The surface covered by the binder was mostly helical, a stretch of nonpolar side chains bordered by polar and charged ones. It belonged to the vacuolar sorting protein 39/transforming growth factor beta receptor-associated domain-containing protein of Rotaria sp. Silwood1. All structures and binding changes described here were computed, not measured in the laboratory.

Target sequence, possibly a single domain: MVQSLVQNRLVLKLVRDLLTIVETALLKVYLIDHNNTLANALLRNQDNCCLPTEVEKELMKHHRRQELVSFYEKQNRHSEALEVIKNTDSLSTRQNILNYLSKLDNNQLPLIFKYIKPMIKSALEETKNENILHDNARCKSLWKNVKQC

Starting minibinder, 93 residues: SLFAFGGLDKEELQEQIDELKRMLEEDEDLTEEEKELLQRIIQFLALVIEFIKLWKKFEKIDDDDDDDDDDYIEEIKQDLEQYRRIIKNPPQQ

Predicted complex (target, then binder):
Amino acid sequence: MVQSLVQNRLVLKLVRDLLTIVETALLKVYLIDHNNTLANALLRNQDNCCLPTEVEKELMKHHRRQELVSFYEKQNRHSEALEVIKNTDSLSTRQNILNYLSKLDNNQLPLIFKYIKPMIKSALEETKNENILHDNARCKSLWKNVKQC
Amino acid sequence: SLFAFGGLDKEELQEQIDELKRMLEEDEDLTEEEKELLQRIIQFLALVIEFIKLWKKFEKIDDDDDDDDDDYIEEIKQDLEQYRRIIKNPPQQ
């Protein structure tokens, strides 16, 4: 009977629920304690049982923008990840946005266009300004790469 | 959900404890080894309830940003890490 109870979905669910409580509490404590090493180790563990809605809330609360981007990326919430990147001064570089976009597959072309279009517009304005005679070859190369997809 | 941690509910955990206690009393086919396992699970859930009480006190103290809270935070952290180890590797009896 207990072998059946231990393999029973109810007992396994209770053990998993308890682990979810404990690991989510650990994340909160590590973030309060500013222990970035342990917080990141817990978040990177593929088998962690942290409750995703609480993880998102805690990372927002503690202004952990880079970890929030990684969290959204792992969940395939790429629009939300890119919005965090765009709205965070230390992350919103052209290079970081292009690096993130380069990881996306062809299913994400509308999202890629949304974020690449302002960069193309900026490159075109630089080309029109005779006081700025820059080689915009990088922007043109990236646009060619987007169009090849 | 039993454990929406932002509003963790002690009453839901107590309901789970009560359900396991009913299984101990009502299931006549349980061996002594099986009864010991269920009793250990009940004990762990009761300890989680005590940690929820401490956690709520901890959240209020953290709002005040008091330096004396560092020892309190370390104690909670150590206990949570111990519970995590026990849950992942329960003793075999």

Each round edited the binder and was judged against the best version so far, the working design.

## Round 1: F51L

F51, in the binder's third helix, had no steady contact with the target. The edit F51L was predicted to be favorable and was kept. The leucine packed on target V22, while binder F44 gained target L18 and binder I87 gained target V15. The smaller side chain probably let the helices settle against this nonpolar patch.

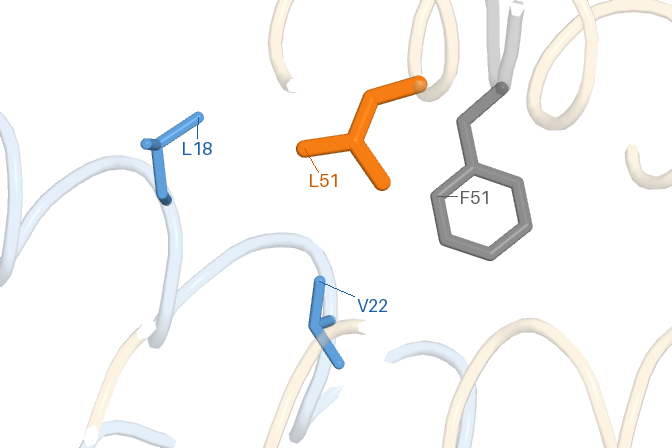
F51L near target L18 and V22, with the old binder laid onto the new pose, the old side chain gray, the new one orange and target residues blue. Each close-up shows one of several predicted models, with close polar atoms joined by dashes; the discussion ignores those that don't recur across predictions.

## Round 2: F3P/W55Y/I87T

F3 lay against target T24, W55 grazed target A25, and I87 covered target V15, L18 and L19. Predicted binding was severely impaired, and the edits were dropped. No reliable complex emerged. Threonine may have been too small and polar for that hydrophobic cluster, though proline in the first helix or the loss of W55 could also have been responsible.

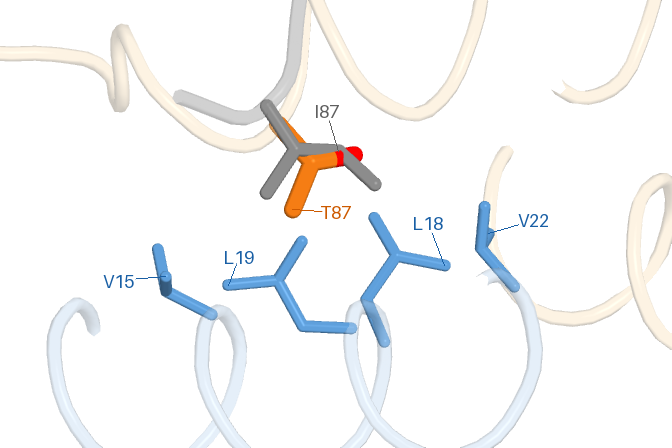
I87T beside target V15, L18, L19 and V22.

## Round 3: L51Y/F58M/K77M

L51 touched target V22, and F58 touched target K28 and V29. K77 packed on target V29 and Y30 and formed a salt bridge with target D33. The modelled effect was a reduction in binding, so the working design stood. Both methionines retained their neighbors, but M77 could not pair with the aspartate's charge. Y51 only brushed target I21, and I87 lost target V15, suggesting again that a ring fitted poorly at position 51.

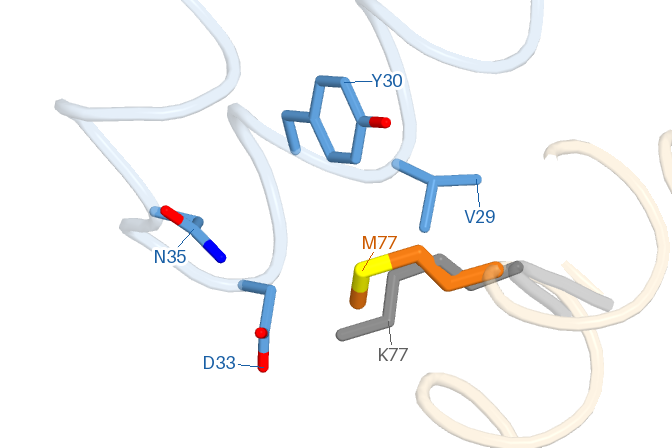
K77M with target V29, Y30, D33 and N35.

## Round 4: F5L/D62E/K88I

F5 rested on target I21, D62 sat near the like charge of target E58, and K88 packed on target L19 while pairing with target E23. The combination appeared to help predicted binding and was adopted. L5 and I88 kept the nonpolar contacts, E62 had no steady partner, and binder L2 gained target I21, T24 and K28. Better first-helix packing and less repulsion may have outweighed the lost salt bridge.

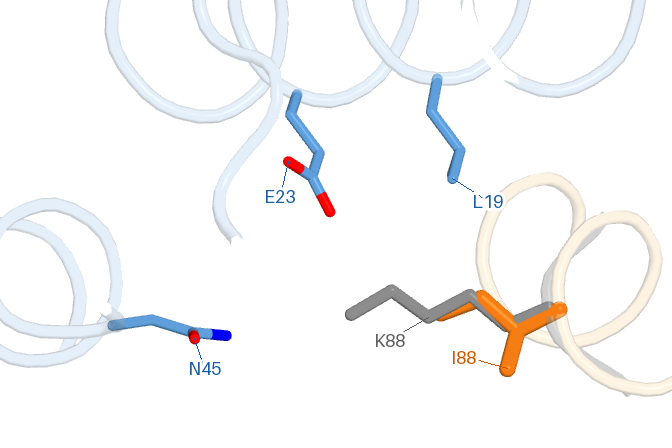
K88I with target L19, E23 and N45.

## Round 5: L2N/L47D/L80E

L2 covered target I21, T24 and K28, L47 met target L18, and L80 lay on target V22, A25 and L26. The modelled variant was seemingly a far weaker binder and was discarded. Its placement was uncertain. Polar or charged groups had replaced three leucines, and burying them against largely nonpolar partners would probably have been costly.

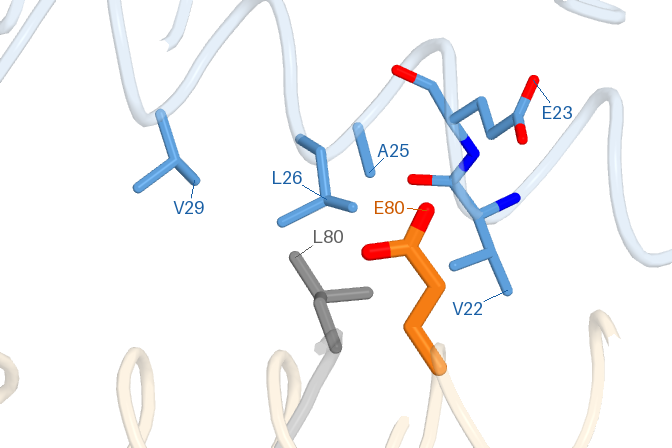
L80E, laid onto the earlier design's pose, with target V22, E23, A25, L26 and V29.

## Round 6: R84L

R84, in the fourth helix, packed against target E23 and formed a salt bridge with it. Replacing it with leucine was computed to be strongly unfavorable, and arginine stayed. This edit alone left no dependable pose, suggesting that the arginine's pairing with the glutamate anchored the binder.

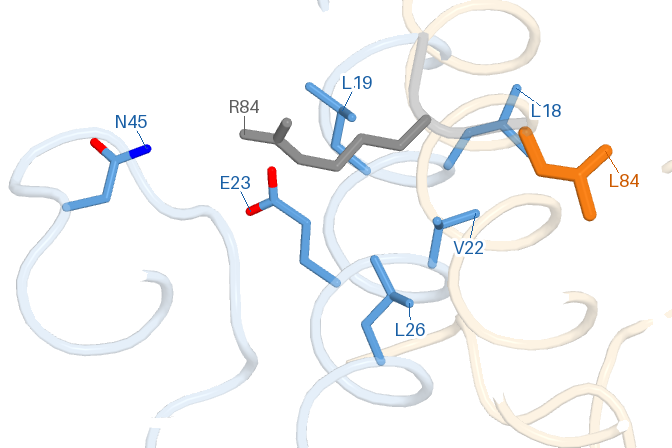
R84L, laid onto the earlier design's pose, with target L19, V22, E23 and L26.

## Round 7: F3I/K77H/L80Y

F3 now had no steady partner, K77 paired with target D33, and L80 lay on target V22, A25 and L26. Predicted binding was impaired, and the edits were rejected. The binder sat differently: I3 reached target T20 and L51, H77 hydrogen-bonded to target Y30, and Y80 to target E23. These gains apparently did not repay the lost salt bridge and altered fit.

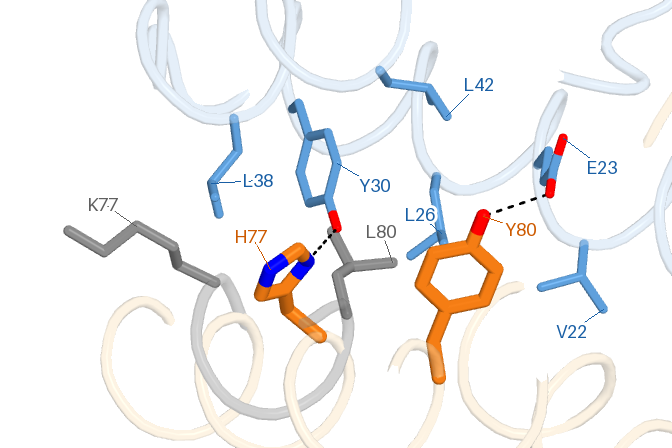
L80Y and K77H near target V22, E23, L26 and Y30, with the old binder laid onto the new pose.

## Round 8: Y83W

Y83 made only glancing contact with target V22. The computed effect of tryptophan was a reduction in binding, so tyrosine remained. W83 found no steady partner. Binder V48, W55 and E81 gained contacts, while F44 lost target L14 and I73 lost target D33. The larger ring may have shifted the helices, but these mixed changes gave no clear explanation.

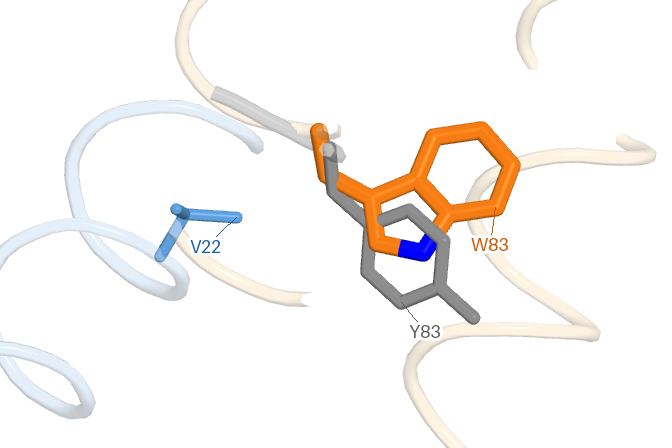
Y83W beside target V22.

## Round 9: R40K/V48L/R84L

R40 packed on target V11, V48 grazed target L18, and R84 paired with target E23. The set appeared to hurt predicted binding greatly and was dropped. The binder could not be placed reliably. Since R84L had done this by itself, little could be learned about the other two edits.

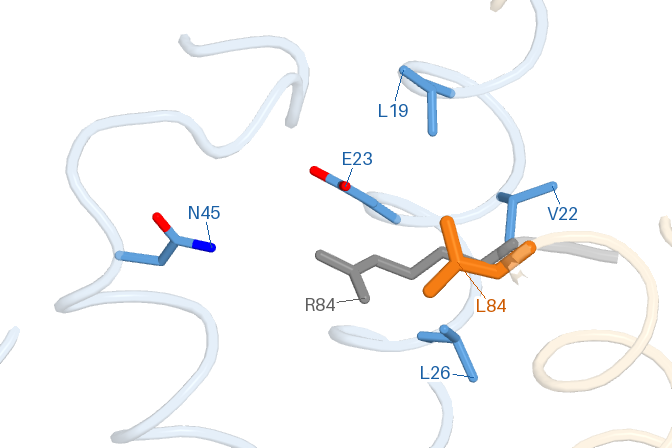
R84L with target L19, V22, E23, L26 and N45.

## Round 10: F3Y/V48T/Y83F

F3 lacked a steady contact, while V48 and Y83 brushed target L18 and V22, respectively. The modelled variant was seemingly no different as a binder and was not kept. All three new residues remained marginal, which probably explained the tolerance. Contacts gained elsewhere, including a salt bridge from binder E62 to target K28, brought no evident advantage.

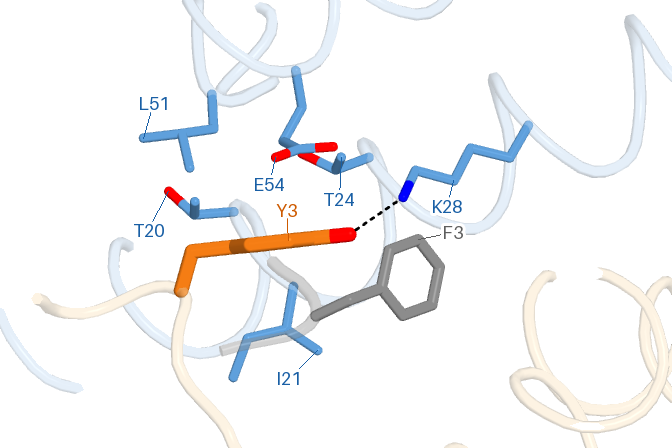
F3Y near target T20, I21, T24 and E54, with the old binder laid onto the new pose.

## Round 11: L2M

L2 packed on target I21, T24 and K28. Methionine had essentially no predicted effect, and leucine was retained. M2 exchanged target I21 for A25 and held the other two contacts, so either flexible nonpolar side chain seemed to serve.

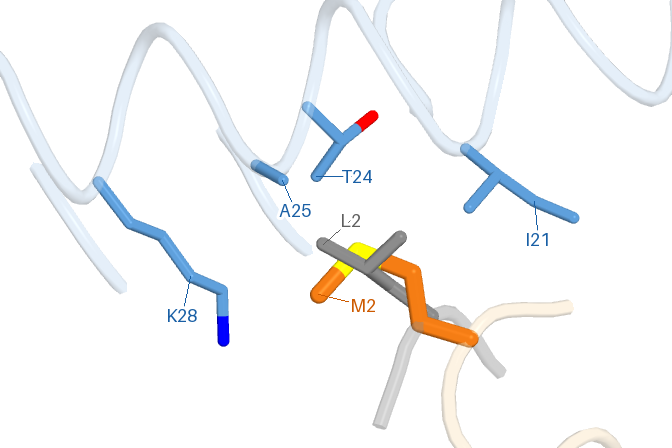
L2M with target I21, T24, A25 and K28.

## Round 12: L37V/R84K/I87F

L37 touched target Q7, R84 paired with target E23, and I87 covered target V15, L18, L19 and V22. Computed binding was badly impaired, leaving the working design unchanged. No trustworthy pose resulted, although position 84 was still positive. Lysine may have lacked arginine's reach and hydrogen-bonding geometry, but crowding by F87 or the change at 37 could not be excluded.

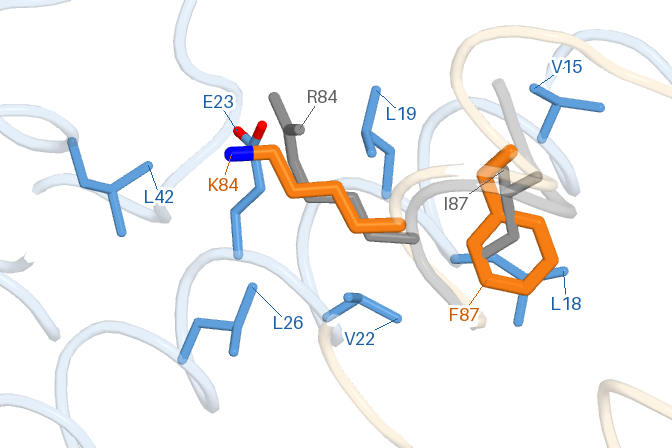
R84K and I87F with target V15, L18, L19, V22 and E23.

## Round 13: L37N/L47V/V48L

L37 lay against target Q7, L47 packed on target L18, and V48 only skimmed that same leucine. The predicted effect was an improvement, and all three edits were carried forward. N37 hydrogen-bonded to target N8 and touched V11, while L48 took over target L18 as V47 withdrew. Binder I41 and E81 also gained packing. An amide plausibly suited this polar edge, and leucine offered more reach at 48, though neither was tested alone.

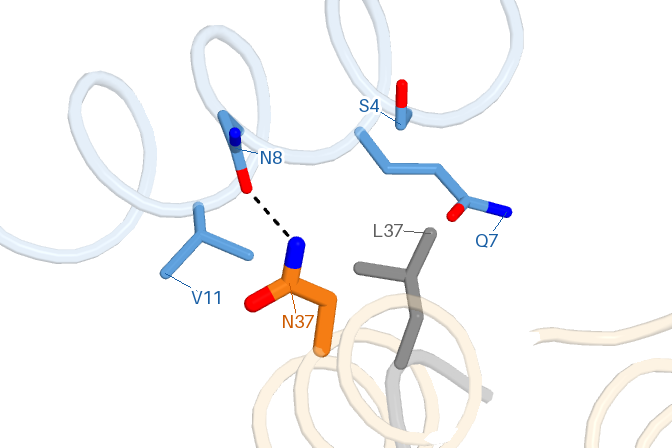
L37N with target S4, Q7, N8 and V11.

## Round 14: L51F/D65N/R84P

L51 packed on target V22, the loop residue D65 had no steady partner, and R84 touched target V22 and paired with E23. The edits appeared very harmful to predicted binding and were abandoned. The pose became unreliable. Proline was the likeliest cause, since it removed the salt bridge and could disrupt the fourth helix.

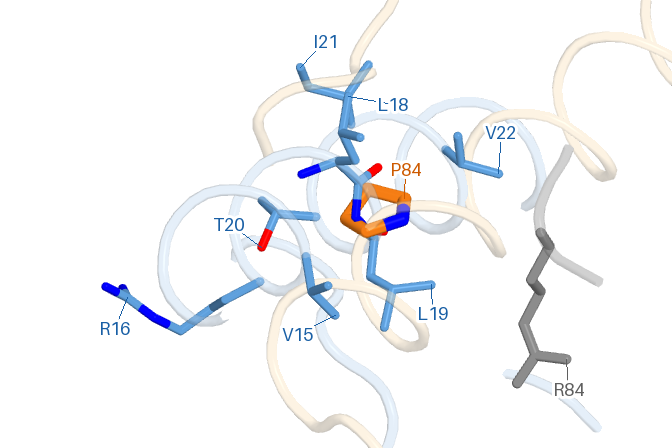
R84P, laid onto the earlier design's pose, near target L18, L19 and V22.

## Round 15: L8Y

L8 sat in a binder loop without a steady target contact. The tyrosine variant was modelled as about equally good and was not adopted. Y8 merely brushed target D17, probably too lightly to matter.

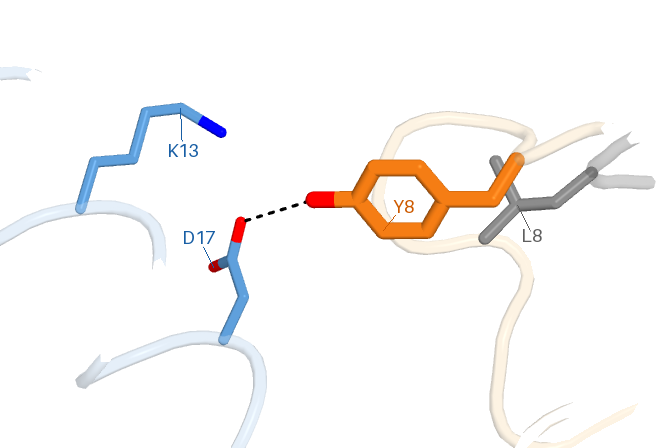
L8Y near target K13 and D17, with the old binder laid onto the new pose.

## Round 16: F44L/V47I/I88K

F44 covered target L14, V15 and L18, V47 had no steady partner, and I88 rested on target L19. The combination was predicted to be favorable and became the working design. L44 held the same three contacts, I47 stayed off the target, and K88 restored the salt bridge to target E23. Binder L38, L45 and L51 gained contacts, while L2, N37 and F58 each lost one. The recovered charge pair and repacking around the smaller leucine may both have contributed.

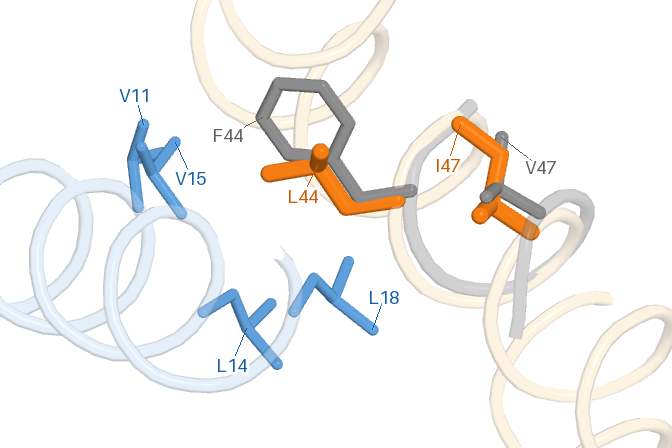
F44L and V47I with target V11, L14, V15 and L18.

## What the target wanted

The round 16 design was the best overall, with a confidently modelled interface and predicted binding far better than at the start. It carried F5L/L37N/F44L/L47I/V48L/F51L/D62E.

Final sequence: SLFALGGLDKEELQEQIDELKRMLEEDEDLTEEEKENLQRIIQLLAILIELIKLWKKFEKIEDDDDDDDDDYIEEIKQDLEQYRRIIKNPPQQ

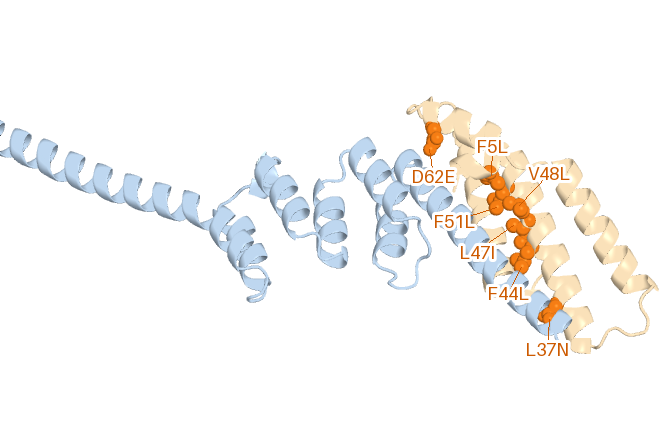
The final complex, with the target pale blue, the binder pale orange and side chains that differ from the start as orange spheres.

The predictions favored aliphatic side chains along the target's nonpolar stretch from L14 to L26, supplied by binder L44, L48, L51, L80 and I87, with L5 on target I21. Binder F58 continued the cover over target A25, K28 and V29. At the borders they favored complementary partners: binder R84 and K88 for target E23, binder K77 for target D33, and binder N37 for target N8.

The evidence was firmest for leucine at 51 and arginine at 84, since each was tested by a single edit and every variant lacking R84 lost its pose. The predictions disfavored phenylalanine at 51 and tryptophan at 83. Less certainly, because the edits came in groups, they argued against polar residues at 80 and 87, larger rings there, proline within helices, and losing the charge at 77.